The target is sarcosine oxidase subunit gamma from Alphaproteobacteria.

Target sequence: MTYDVAIVRQPLNALFDLKGSPAAIQNWAADVLPTLPERPNSRTGQASVELYHVGRNHWIARAPLEQEAELEKHLSPTNCPAEISIVRVSDTLTFFRVVGPQADEVMSIACPLDIHETEFGEETVTYTELFGLKALIMRCEDGFEFAVEQSFGDMAEDYLSRAVA

Starting nanobody, numbered sequentially along its chain: EVQLLESGGGEVQPGGSLRLSCAASGSTFSLLAISWYRQAPGKQREWVSTIMLFDGTEYAESVKGRFTISRDNAKNTLYLQMSSLRAEDTAVYYCARRQRGGPPNDEGSFYWGQGTLVTVKP

Every structure and binding effect here is a computed prediction, presumably a reasonable guess, but not a measurement.

## E58G and G101K

What happens if the binder takes E58G in CDR2 and G101K in CDR3? The predicted loss is large, and the starting design remains the parent. Its Glu58 only grazes target Gln46, but Gly101 hydrogen-bonds to target Asn27, backbone to backbone. The mutant cannot be placed reliably, perhaps because that bond needs glycine's flexibility.

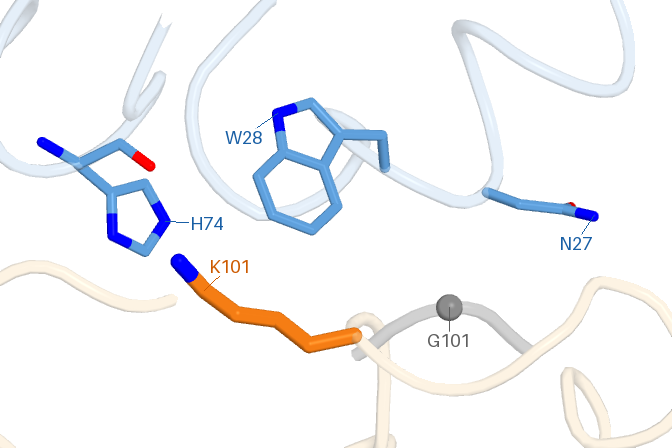
G101K laid onto the parent's pose near target Asn27, Trp28 and His74, with the old residue gray, the new orange and the target blue. These views use one predicted model apiece and draw its polar contacts as dashes; the description keeps to bonds found in a majority of the models.

## R98P and G102L

How about R98P and G102L, both in CDR3? The pair is predicted to be beneficial, and this mutant becomes the parent. Pro98 gives up arginine's hydrogen bond to target Asn27 and salt bridge to target Asp31. Binder Arg97 and Arg100 now pair with that aspartate, which may compensate. Leu102, like the glycine before it, only brushes Asn27.

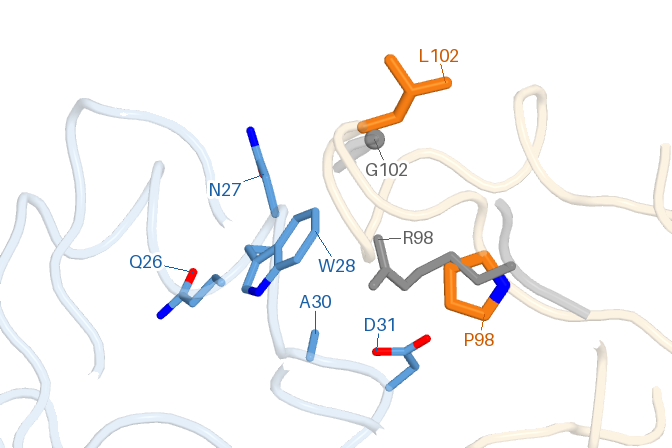
R98P and G102L near target Asn27 and Asp31.

## M52K and P104V

What do M52K in CDR2 and P104V in CDR3 bring? A predicted loss, so the parent stays. Binder Met52 rests against target Gln46, and Pro104 against target Gln26 and Ala30. In the mutant, Lys52 bonds to the Ala30 backbone and Val104's backbone to target Asn27. These hydrogen bonds may not repay the lost packing here.

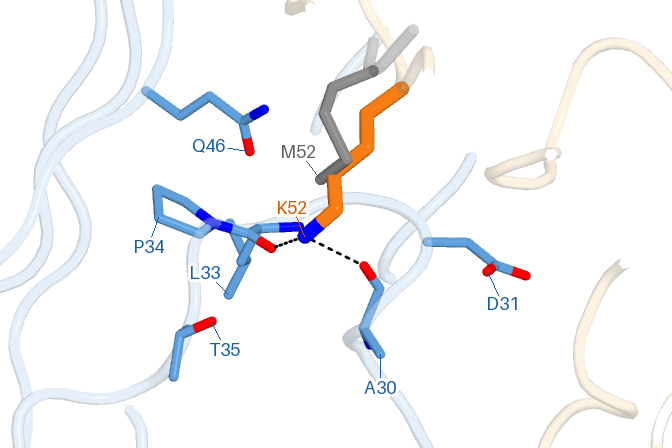
M52K near target Ala30, Asp31 and Gln46.

## P98R and P104V

What if P104V comes with P98R instead? This is predicted to be neutral, and the parent is kept. Val104 trades contact with target Ala30 for a backbone bond to target Asn27. Arg98 regains target Asn27 and Asp31, while binder Arg97 and Arg100 lose their salt bridges, suggesting that the arginines substitute for one another.

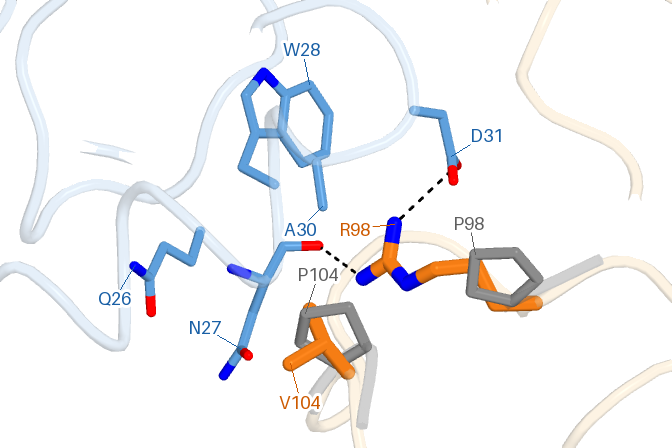
P98R and P104V near target Gln26, Asn27 and Asp31.

## E58D and G101V

How does the binder respond to E58D and G101V? The predicted effect is strongly negative, and neither is kept. No dependable pose emerges. Asp58 preserves the charge of a residue that hardly reaches target Gln46, so suspicion falls on branched Val101, which may distort the backbone that meets target Asn27.

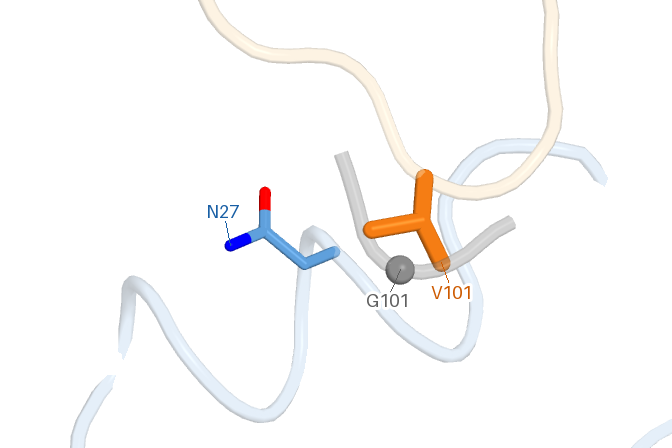
G101V beside target Asn27.

## M52L and G56K

What would you expect from M52L and G56K in CDR2? They are predicted to be strongly deleterious and are dropped. The parent's Met52 packs against target Gln46, with Gly56 skimming that residue and target Ala47. A long lysine might crowd this spot, though the mutant's placement is too uncertain to tell.

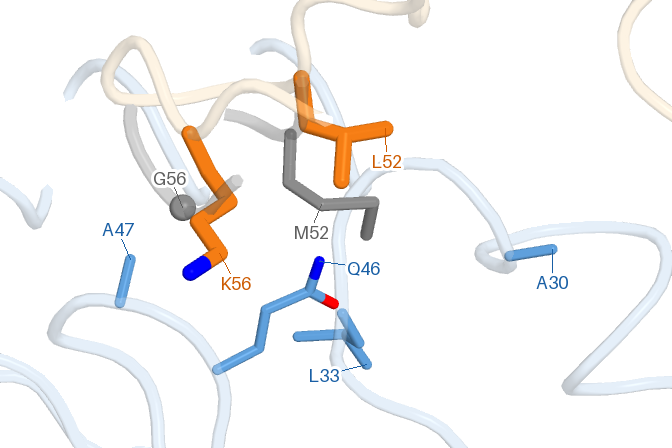
M52L and G56K near target Gln46 and Ala47.

## S30R and L102D

And S30R in CDR1 with L102D in CDR3? The predicted loss is large, so the parent stands. Its Ser30 and Leu102 only graze target His74 and Asn27, respectively. Both swaps add charge, but such faint contacts do not explain why the mutant lacks a credible pose.

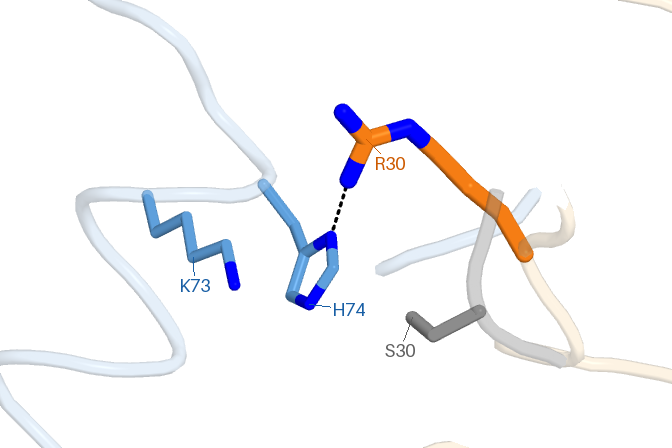
S30R near target Lys73 and His74.

## S30G, G56E, L102G and F110L

What follows from changing all three loops with S30G, G56E, L102G and F110L? The set is predicted to be highly deleterious and is discarded. None of the replaced residues grips the target, yet the mutant has no convincing placement. Glu56 may crowd target Gln46, or the new glycines may loosen the loops.

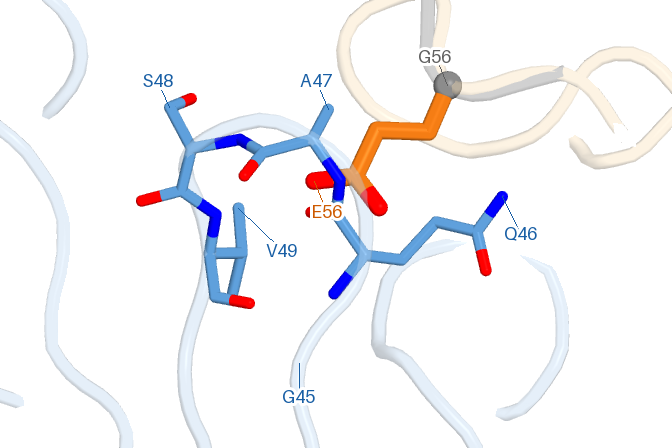
G56E laid onto the parent's pose near target Gln46 and Ala47.

## F29D, A33G, M52K and P98R

What if F29D and A33G in CDR1 join M52K and P98R? The predicted effect is positive, and all four enter the parent. Lys52 leaves methionine's contact with target Gln46 to lie against target Asp31 and hydrogen-bond to the backbone of target Ala30 and Leu33. Arg98 bonds to target Asn27 and takes over the Asp31 salt bridge from binder Arg97 and Arg100.

Binder Leu53 gains a backbone bond with Asp31 and contact with target Leu71, while binder Thr57 bonds to Gln46. Binder position 29 stays unengaged, and positions 32 and 33 ease off Asp31. The smaller Gly33 may let CDR2 settle closer, which could explain why Lys52 fares differently here, but no swap is isolated.

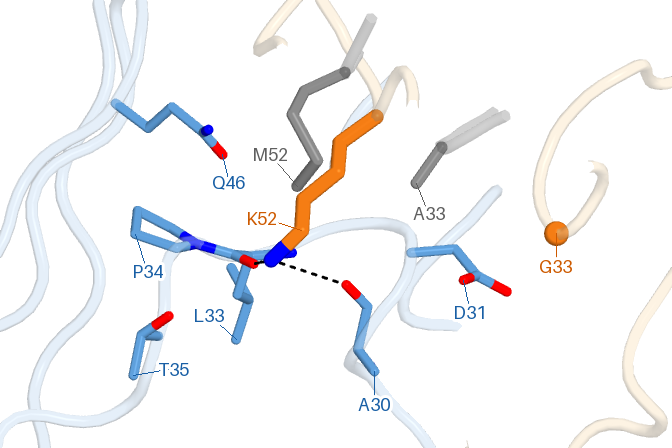
M52K and A33G near target Ala30, Asp31 and Leu33.

## G56A and P104V

Where do G56A and P104V lead? To a predicted gain, and both carry forward. Ala56 turns glycine's glancing contact with target Gln46 into packing, and binder Lys52 adds a hydrogen bond to that glutamine. Val104 exchanges contact with target Ala30 for a backbone bond to target Asn27, plausibly through the amide hydrogen that proline lacks. Either swap could be responsible.

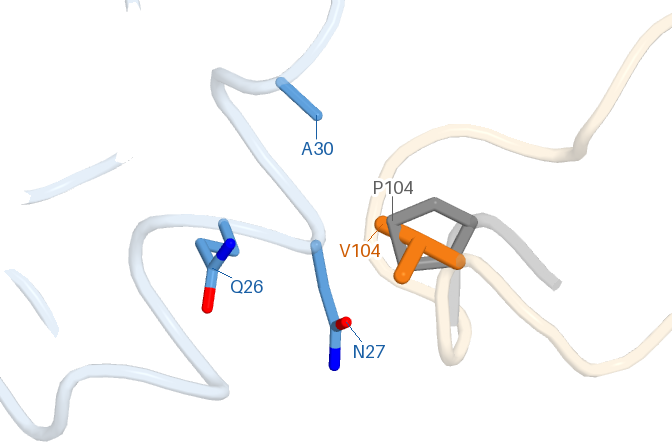
P104V near target Gln26, Asn27 and Ala30.

## S30M, L32I, G101A and P103E

How do S30M and L32I in CDR1 fare alongside G101A and P103E in CDR3? The predicted effect is sharply negative, leaving the parent unchanged. Met30 loses a faint touch on target His74, Ile32 adds contact with target Asp31, and position 103 remains marginal. Ala101 loses the backbone bond to target Asn27, so even a methyl group may be too much there.

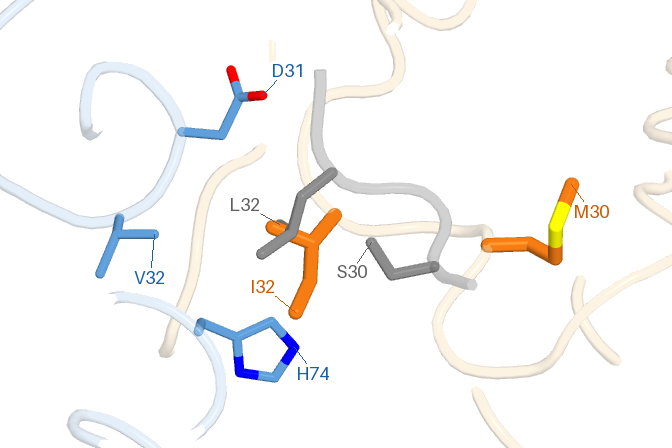
L32I and S30M near target Asp31, Val32 and His74.

## F54W and R100K

What about two conservative swaps, F54W in CDR2 and R100K in CDR3? They are predicted to be deleterious, and neither stays. Trp54 keeps target Gln67 and Glu70 but loses hydrophobic Val49 and Leu71, as though its larger ring fits less deeply. Arg100 bonds to the backbone of target Trp28 and His74, whereas Lys100, lacking arginine's branched tip, bonds only to His74.

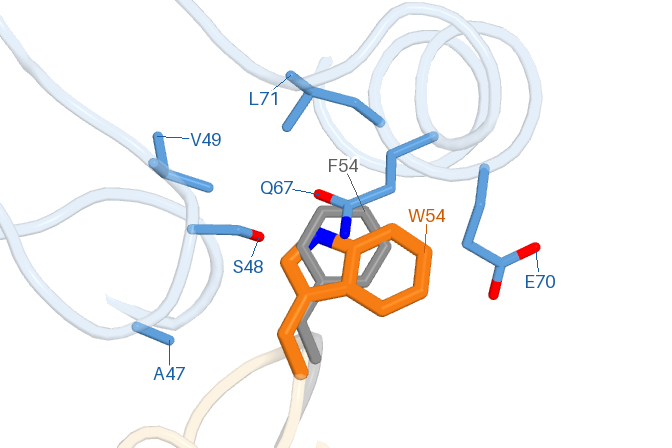
F54W near target Val49, Gln67, Glu70 and Leu71.

## T28S, S30A, A56S and L102G

What comes of the small residues in T28S, S30A, A56S and L102G? A predicted loss, so the parent holds. Binder positions 28, 30 and 102 have little or no target contact either way. Ser56 gains a hydrogen bond to target Gln46, but binder Lys52 loses its own, and Gly101 loses its bond to target Asn27. Those losses may outweigh the addition.

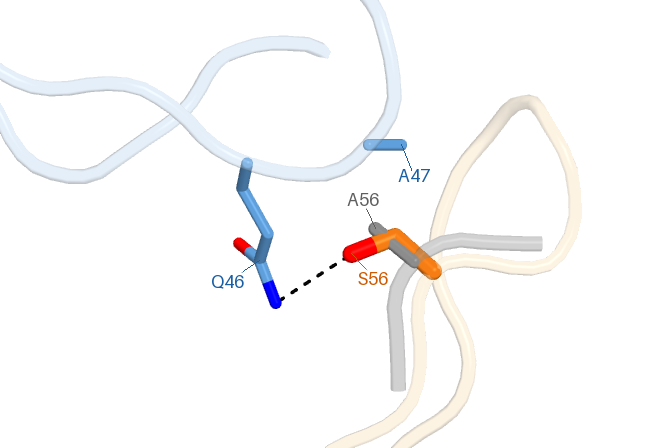
A56S beside target Gln46 and Ala47.

## K52D and R100M

What happens when K52D and R100M replace two positive charges? The predicted loss is large, and both are dropped. Asp52 forfeits lysine's hydrogen bonds and may be repelled by target Asp31. Met100 still lies against target Trp28, but its side chain cannot donate hydrogen bonds. Binder Leu53 also loses its hold on target Asp31, Val32 and Leu71.

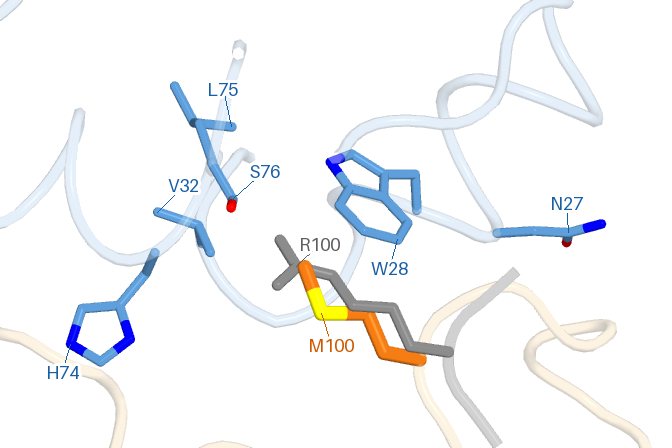
R100M near target Trp28 and His74.

## F54E, E58S, G101F and P103L

How would you judge F54E, E58S, G101F and P103L together? They are predicted to be strongly deleterious, and the parent remains. Without a trustworthy pose, we can only infer why. Glu54 would bring charge toward target Val49 and Leu71, Ser58 may miss the hydrogen bond Glu58 now makes to target Gln46, and Phe101 adds bulk beside target Asn27.

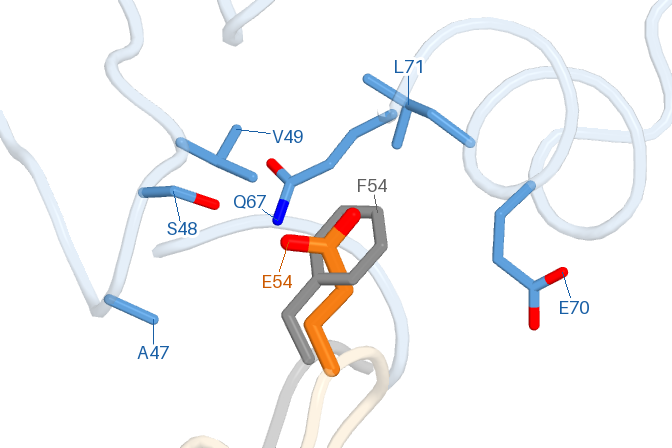
F54E laid onto the parent's pose near target Val49, Glu70 and Leu71.

## G33N and F54L

What do G33N in CDR1 and F54L in CDR2 do? Their predicted effect is negative, and they are not kept. Asn33 packs more closely against target Asp31 than glycine does. Leu54 holds target Gln67 and Leu71 but loses Val49 and Glu70, suggesting that it cannot span the patch as phenylalanine does.

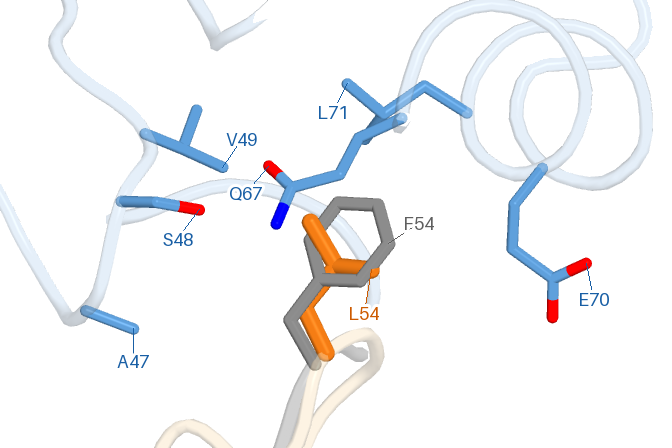
F54L near target Val49, Gln67, Glu70 and Leu71.

## What the target wants

Which design leads overall? It is the parent formed by G56A and P104V, with a confidently modelled interface and a large predicted gain over the start. It carries F29D, A33G, M52K, G56A, G102L and P104V.

Final sequence: EVQLLESGGGEVQPGGSLRLSCAASGSTDSLLGISWYRQAPGKQREWVSTIKLFDATEYAESVKGRFTISRDNAKNTLYLQMSSLRAEDTAVYYCARRQRGLPVNDEGSFYWGQGTLVTVKP

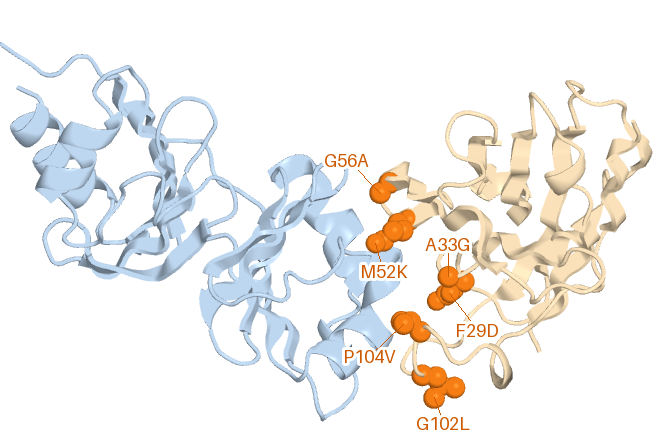
The final complex, with the target pale blue, the binder pale orange and side chains changed from the start as orange spheres.

The predictions favor positively charged hydrogen-bond donors on the binder: Lys52 and Arg98 around target Asp31, and Arg100 reaching the backbone of target Trp28 and His74. They also favor hydrophobic Leu53 and Phe54 against target Val32, Val49 and Leu71, with Leu32 on target His74. Small Ala56 and polar Glu58 meet target Gln46, while the backbones of Gly101 and Val104 engage target Asn27.

Because the swaps always come in groups, advice on any single position is tentative. Still, the predictions favor avoiding any side chain at binder position 101, long charged residues at 56, an acid at 52, and replacements for Phe54 or Arg100, even similar ones.